Substitutions in a nanobody designed against 5-carboxymethyl-2-hydroxymuconate isomerase

The target is 5-carboxymethyl-2-hydroxymuconate isomerase from Rhodobacterales.

Target sequence: MPQADFSYSSQLTLDASAILATIETVVSAIDSGAGQCKGRAHPIKDTHHTHALLRLRMLNKPHRDDAFMQALLAELQTALTPLIPSPCILGIELGFLEPHYASTTLD

Starting nanobody, numbered sequentially along the chain: EVQLVESGGRLVRTGGSLRLSCAASGFTFEDAWLGWFRQAPGKEREVVAAIFSIGNLTWHADFVKGRFTISRDNAKNTVYLQMNSLKPEDTAVYYCAAVGRLSSPMSKLYWGQGTQVTVSS

The two are predicted to dock like this:
């Protein structure tokens, strides 16, 4: 269950819903076992410089080795670049959720 | 050198259909992210549909879902946008875009020149 936080300078005019859907599509294409990607978009009123940051965290599983994570990083960079207005610095950070993590579905 | 050349834009009536084409060269087409954007007068450019660099996975914006279909033909290095049930709100210049690796290792966003679609009442 990947967790995605997309923070961006609020002066950027972008389609946050398209960006979050794109993140999920890329993750699902590369890792069919990942499930739904829980995305959040954070427009930030005051930023020093114009930038965006994606922090994507997922469970640490054996198939998610360095080669896998580098491939995922490249695919995310490719897919997000056209959706973000320029000039802008786009950062993408992939990582693992901490071992003490729980997810509960509330019906 | 990367080139993206759109064609097929014209005047059509409400409810009509149109297919846009974008011929691409200068990069590895099969590995590219490919997209269609549009820009109406006085509005910002917006993404309409995309094909991701992995597989034939496609995405369509909610405002065109069920009406527009993106596809590609790797043999012809061409990406298409099939536009059905056209509305006056679809009037815009349509742009093809790509992100891909050149014959050398470089990723960059490239744009076509655009093709005008006009939907009359």
């Amino acid at each position: 269950m990947p967790q995605a936080d997309f923070s961006y300078s609020s002066q950027l005019t972008l389609d946050a819903s398209a960006i979050l859907a794109t993140i999920e599509t890329v993750v699902s294409a590369i890792d069919s076992g990942a499930g739904q990607c829980k995305g959040r978009a954070h427009p930030i009123k005051d930023t020093h410089h114009t930038h965006a940051l994606l922090r994507l965290r997922m469970l640490n599983k054996p198939h998610r080795d360095d080669a896998f994570m580098q491939a995922l990083l490249a695919e995310l960079q490719t897919a997000l670049t056209p959706l973000i207005p320029s000039p802008c610095i786009l950062g993408i950070e992939l990582g693992f959720l901490e071992p003490h993590y729980a997810s509960t579905t509330l019906d | 050198e990367v080139q993206l050349v759109e064609s097929g834009g014209r005047l059509v009536r409400t409810g009509g259909s149109l297919r846009l084409s974008c011929a691409a060269s200068g990069f590895t087409f099969e590995d590219a992210w490919l997209g269609w954007f549009r820009q109406a007068p006085g509005k910002e450019r917006e993404v309409v549909a995309a094909i991701f660099s992995i597989g034939n996975l496609t995405w369509h914006a909610d405002f065109v879902k069920g009406r527009f279909t993106i596809s590609r033909d790797n043999a012809k290095n061409t990406v298409y946008l099939q536009m059905n049930s056209l509305k006056p709100e679809d009037t815009a210049v349509y742009y093809c875009a790509a992100v891909g690796r050149l014959s050398s290792p470089m990723s960059k966003l490239y744009w076509g020149q655009g093709t005008q679609v006009t939907v009359s009442s």

All structures and binding outcomes here are computational predictions, and none has been measured experimentally.

The first trial makes V99S in CDR3, and this binder is predicted to engage the target less tightly than the starting design does. Binder Val99 rests against Thr78 and Pro82 in a helical part of the target, whereas the serine variant cannot be placed reliably. The loss of nonpolar surface may be more than the starting interface can absorb. The starting design remains the current lead.

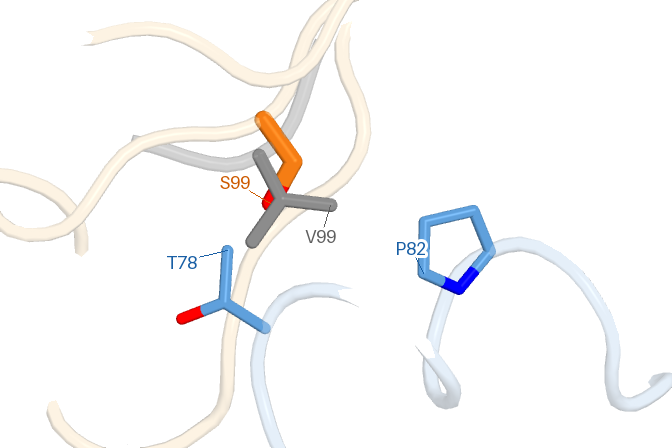
V99S beside target Thr78 and Pro82, with the old side chain in gray, the new one in orange and target residues in blue. Here and below, any dashes link polar atoms that lie close in one sampled model; some don't hold up in repeat predictions, and the text doesn't count them.

When V99E is put into the binder instead, predicted affinity falls. Again no dependable binding arrangement emerges. A carboxylate is costly to remove from water, and the target surface at Thr78 and Pro82 probably offers it little in return. Val99 stays.

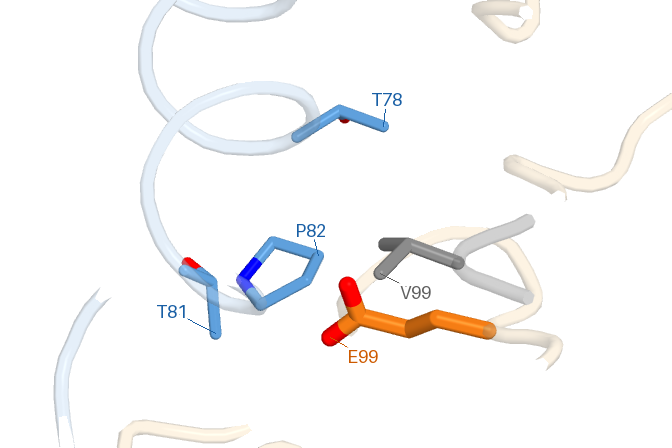
V99E with target Thr78, Thr81 and Pro82.

With L57A, in CDR2, affinity is expected to increase greatly. Binder Leu57 lies against target Ala29, while the alanine only grazes Thr25 and Ala29. The gain thus comes with less contact at this position, which suggests that leucine's bulk hinders the seating of the loop on the helix. L57A is carried forward in the current lead.

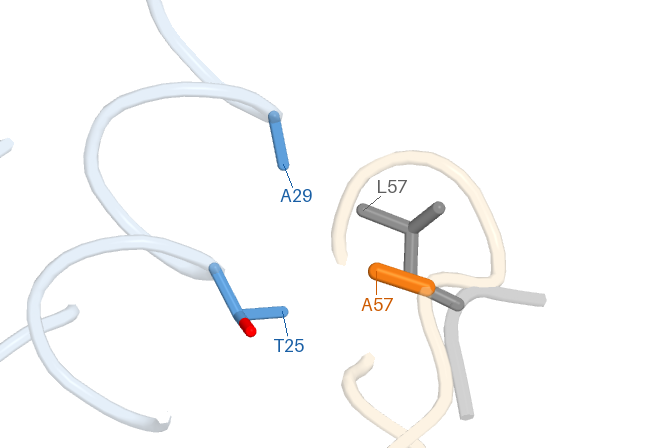
L57A with target Thr25 and Ala29.

The binder bearing S53R, also in CDR2, is predicted to engage the target about as tightly as the current lead does. Binder Ser53 makes only marginal contact with target Glu75, whereas arginine lies along Glu75 and Thr78 and forms a salt bridge with the glutamate. However, binder Arg101 loses its own salt bridge to Glu75, so one charge pair appears simply to replace another. The substitution is not kept.

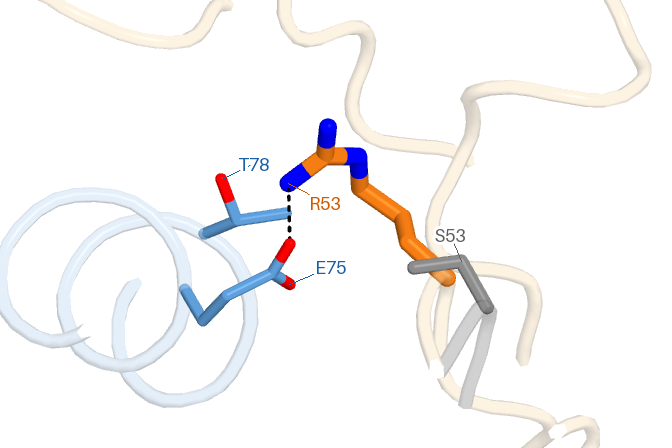
S53R with target Glu75 and Thr78.

When V99S is introduced again, now alongside Ala57, predicted affinity holds. The serine preserves valine's contacts with target Thr78 and Pro82 and adds a hydrogen bond to the Thr78 backbone, while the salt bridge from binder Arg101 to target Glu75 disappears. These changes may offset each other. The contrast with the first trial shows that a substitution's effect can depend on the rest of the binder. Valine is retained.

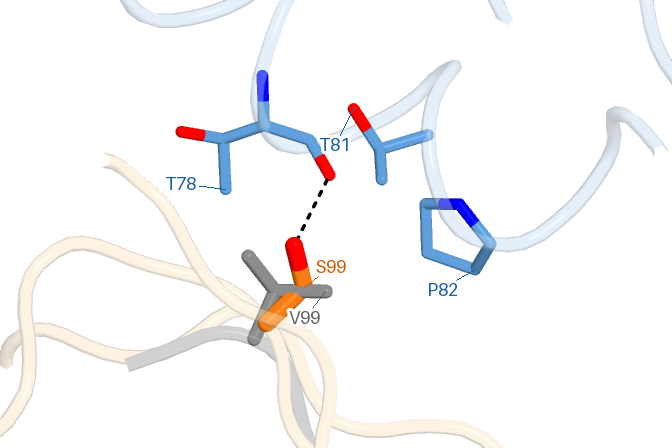
V99S with target Thr78, Thr81 and Pro82.

With S103D, in CDR3, affinity is expected to stay about the same. Neither serine nor aspartate makes lasting contact with the target, so the new charge probably faces solvent. Binder Ile54 loses its contact with target Ala29 at no evident cost. The current lead is unchanged.

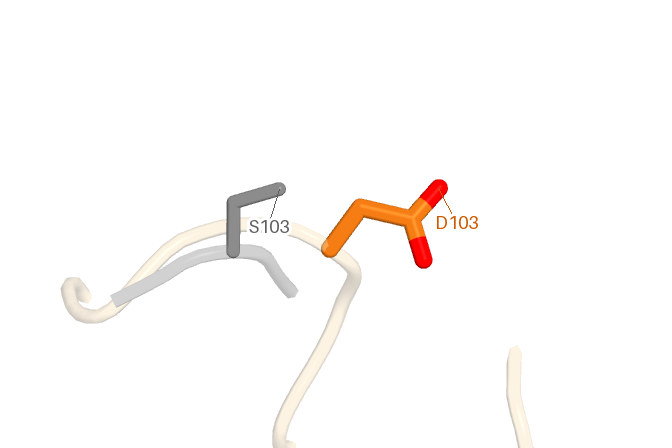
S103D, with no target residue near enough to be drawn.

The binder bearing P105G, in CDR3, is predicted to engage the target more tightly than the current lead does. Neither residue touches the target consistently, so direct contacts do not explain the gain. One possibility is that exchanging a rigid proline for a flexible glycine lets the loop adopt a more suitable shape. P105G joins L57A in the current lead.

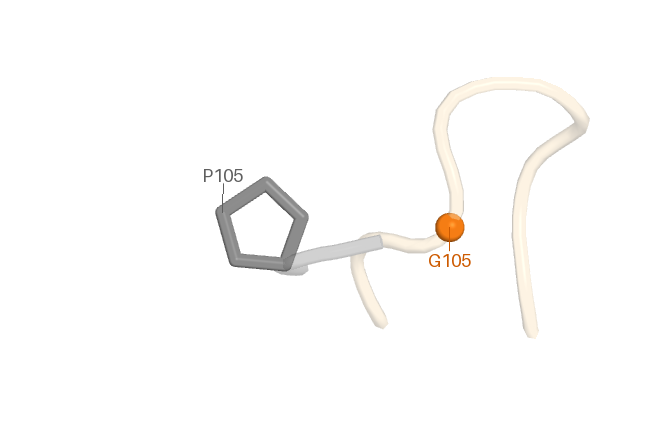
P105G, with the old binder superimposed on the new pose and no target residue near enough to be drawn.

When S53R is put into this updated binder, computed affinity is essentially unchanged. Here binder Ser53 forms a hydrogen bond with target Glu75. Arginine replaces it with a salt bridge, lies against Glu75 and Thr78, and hydrogen bonds to Thr78. The cost of ordering and desolvating a long charged side chain may cancel these additions. Ser53 stays.

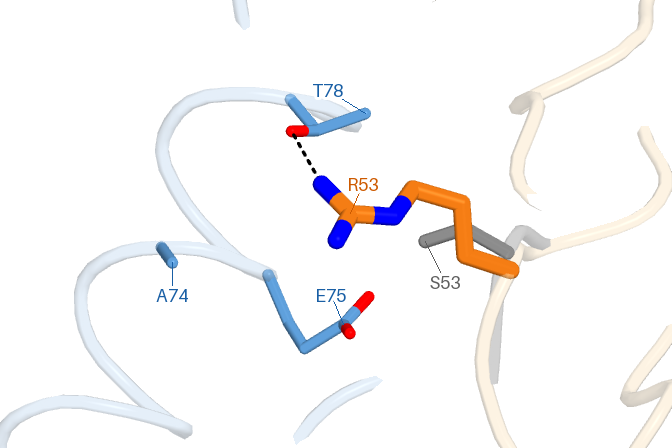
S53R with target Ala74, Glu75 and Thr78.

With S53T in CDR2 and L109F in CDR3 together, affinity is expected to decrease sharply. In the current lead, Ser53 hydrogen bonds to target Glu75 and Leu109 sits against target Pro82, but the variant has no well-defined position on the target. Either the added methyl group or the aromatic ring could crowd the interface, and this trial cannot separate them. Both are discarded.

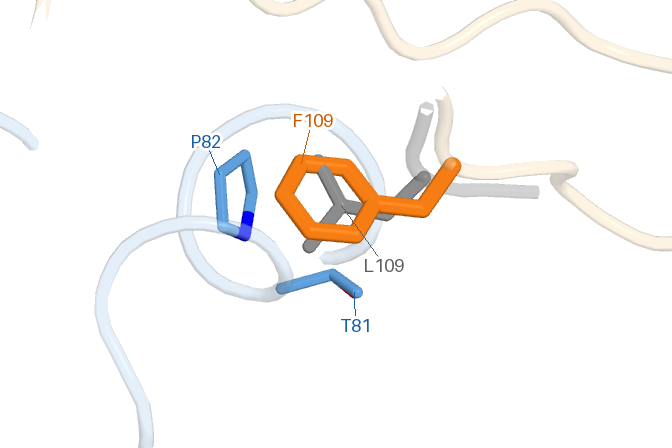
L109F with target Thr81 and Pro82.

The binder bearing S53F and A57K, both in CDR2, is predicted to engage the target far less tightly than the current lead does. No reliable complex is obtained. Phenylalanine cannot reproduce the serine's hydrogen bond to target Glu75, and lysine restores bulk near target Thr25 and Ala29, where shortening leucine helped. Either could be responsible, and neither is kept.

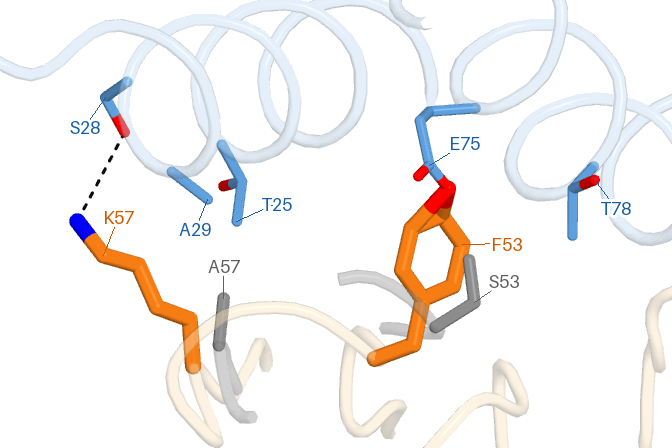
S53F and A57K with target Thr25, Ser28, Ala29, Glu75 and Thr78.

When M106E is put into CDR3, modelled affinity holds. Methionine and glutamate alike lack any persistent contact with the target, which is consistent with a position that can take a charge without benefiting from it. The current lead keeps Met106.

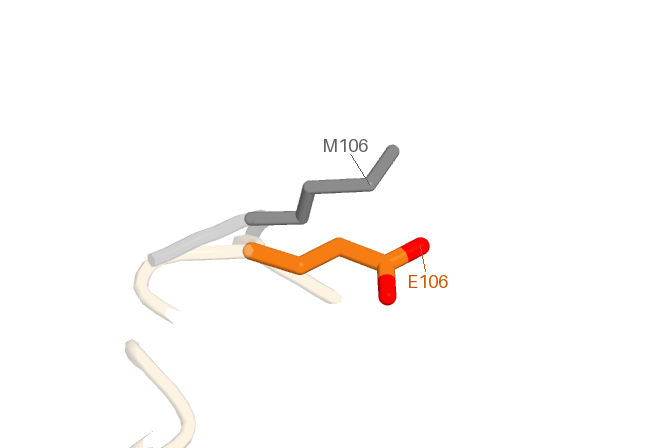
M106E, with no target residue near enough to be drawn.

With F52R, in CDR2, affinity is expected to decrease greatly. The ring of binder Phe52 spans target Thr22, Thr25, Val26 and Ala79, linking two helical segments, whereas the arginine variant finds no convincing pose. This uncharged, methyl-rich patch probably suits a nonpolar ring much better than a guanidinium group. Phe52 is retained.

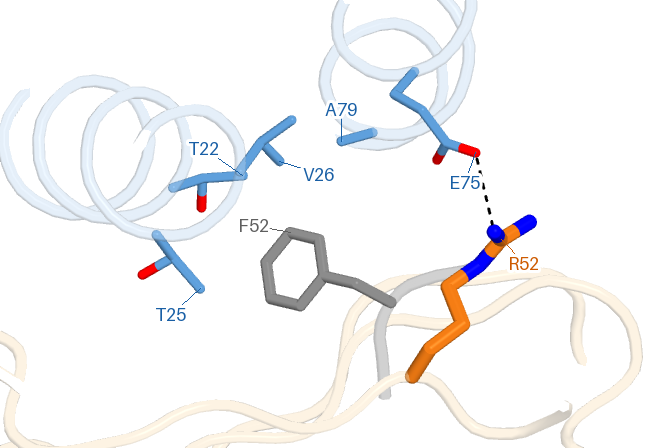
F52R with target Thr22, Thr25, Val26, Glu75 and Ala79.

The binder bearing V99T is predicted to engage the target far less tightly than the current lead does. Threonine resembles valine in shape but has a hydroxyl in place of one methyl group, and it keeps the contact with target Thr78 while losing that with Pro82. Polarity alone is an unlikely explanation, because serine was tolerated when it still reached Pro82. Separation from the proline may matter more. Val99 stays.

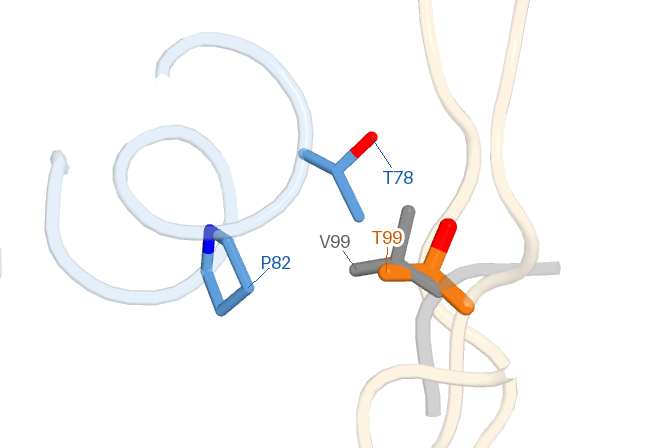
V99T with target Thr78 and Pro82.

When I54R in CDR2 and L109W in CDR3 are introduced together, predicted affinity falls steeply. In the current lead, Ile54 lies against target Ile30 and Glu75, and Leu109 against Pro82. The variant cannot be positioned with confidence, despite the chance for arginine to pair with Glu75. A charge beside Ile30 or a large indole beside Pro82 could each be at fault, and both substitutions are dropped.

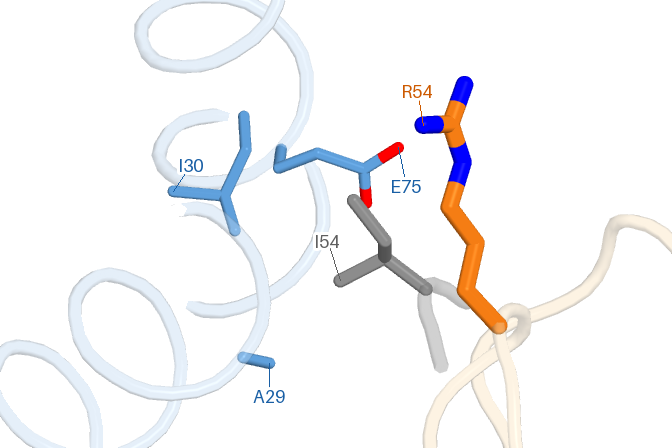
I54R, with the variant superimposed on the earlier design's pose, beside target Ala29, Ile30 and Glu75.

With S107A and L109V, both in CDR3, affinity is expected to increase. Binder Ser107 only brushes target Thr78, whereas alanine settles against Gln77 and Thr81. Binder Val109 keeps the leucine's contact with target Pro82 and adds Thr81, and binder Arg101 now meets target Ala74. Compact nonpolar side chains may let the loop lie closer along the helix, although neither substitution can be credited alone. Both enter the current lead.

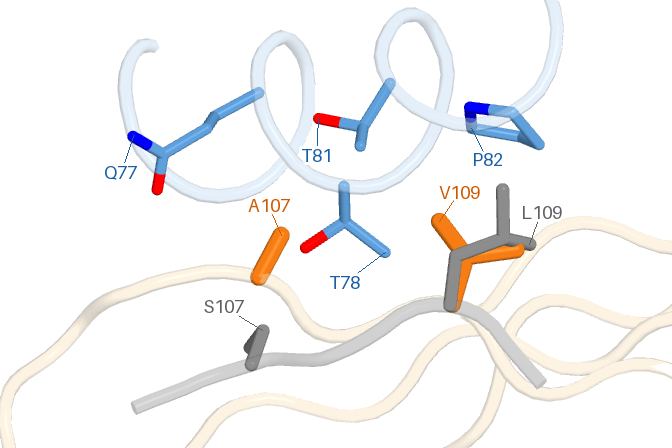
S107A and L109V with target Gln77, Thr78, Thr81 and Pro82.

The binder bearing R101P and V109Y, both in CDR3, is predicted to engage the target much less tightly than the current lead does. Before the change, Arg101 contacts target Ala74 and Val109 contacts target Thr81 and Pro82; afterwards, the binding mode is uncertain. Proline may distort the loop, or tyrosine may be too large. Every variant with an aromatic residue at binder position 109 fares poorly, but each also carries a second substitution. This pair is not kept.

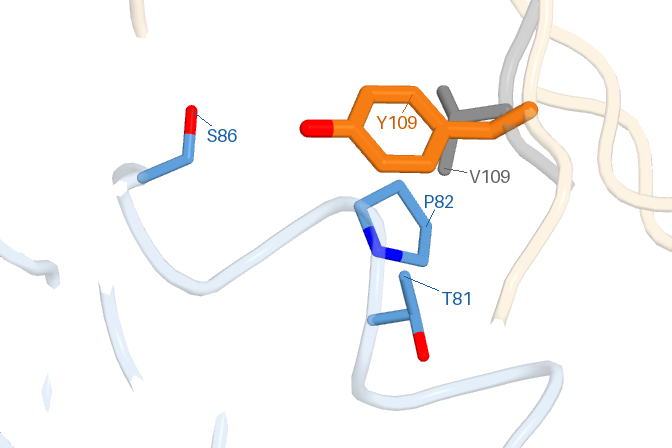
V109Y with target Thr81, Pro82 and Ser86.

When V99A is put into the binder, predicted affinity stays about level. Alanine gives up valine's contact with target Thr78 but keeps the one with Pro82, the reverse of what threonine does. This supports the inference that the proline is the more important partner for this position. The current lead retains valine.

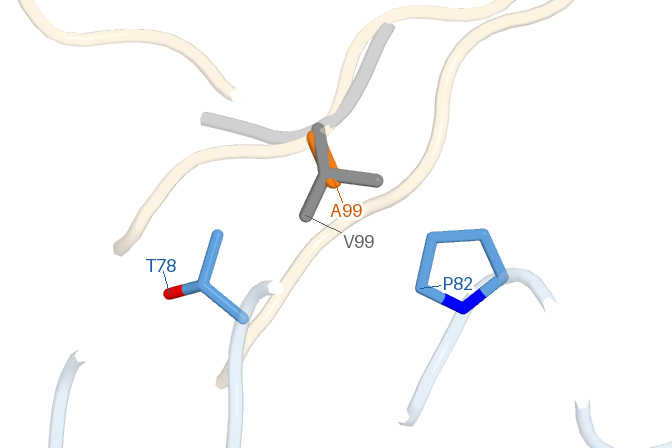
V99A with target Thr78 and Pro82.

With F52Y, affinity is expected to decrease greatly. The tyrosine forms a hydrogen bond to target Thr22 and still lies against Thr22 and Thr25, but it loses phenylalanine's contacts with Val26 and Ala79. Accommodating the hydroxyl apparently draws the ring away from the most nonpolar part of the patch, a loss that the hydrogen bond does not seem to repay. Phe52 stays.

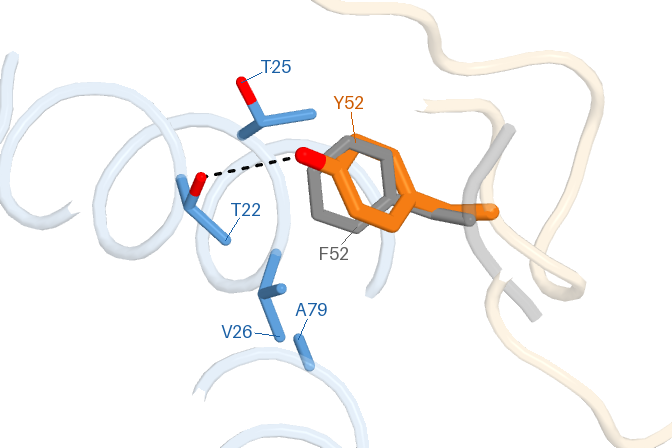
F52Y with target Thr22, Thr25, Val26 and Ala79.

The best design overall carries L57A, P105G, S107A and L109V. It is predicted to bind far more tightly than the starting nanobody, and its interface is modelled with confidence.

Final sequence: EVQLVESGGRLVRTGGSLRLSCAASGFTFEDAWLGWFRQAPGKEREVVAAIFSIGNATWHADFVKGRFTISRDNAKNTVYLQMNSLKPEDTAVYYCAAVGRLSSGMAKVYWGQGTQVTVSS

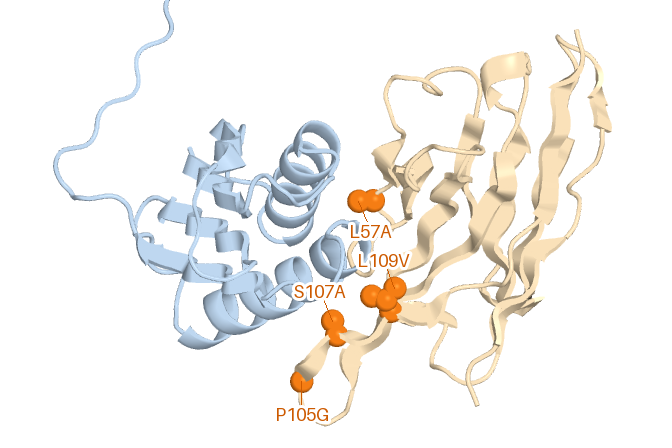
The whole final complex, with the target in pale blue, the binder in pale orange and the side chains that differ from the start as orange spheres.

The predictions favor a binder that covers the target's helical surface with closely fitting, mostly nonpolar side chains. Target Pro82 is central, surrounded by binder Trp33, Phe37, Val99 and Val109, while binder Phe52 covers target Thr22, Thr25, Val26 and Ala79. Binder Ser53 supplies a hydrogen bond to target Glu75, Ile54 meets target Ile30 and Glu75, and Arg101 meets target Ala74. Binder Trp59 extends the interface to target Ala18 and Ala21, Phe37 and Val47 to Leu83, and Glu44 to Thr13, although these binder positions, like Trp33, are untested.

The favored choices in the binder are phenylalanine at 52, a small residue at 57, glycine at 105, the compact pair of alanine and valine at 107 and 109, and a residue at 99 that stays against target Pro82. The predictions argue against arginine or tyrosine at 52, threonine or glutamate at 99 and, less certainly, aromatic residues at 109. They show no benefit from acidic residues at 103 or 106, or from a salt bridge made by arginine at 53. On this surface they appear to reward fit more than added polar bonds.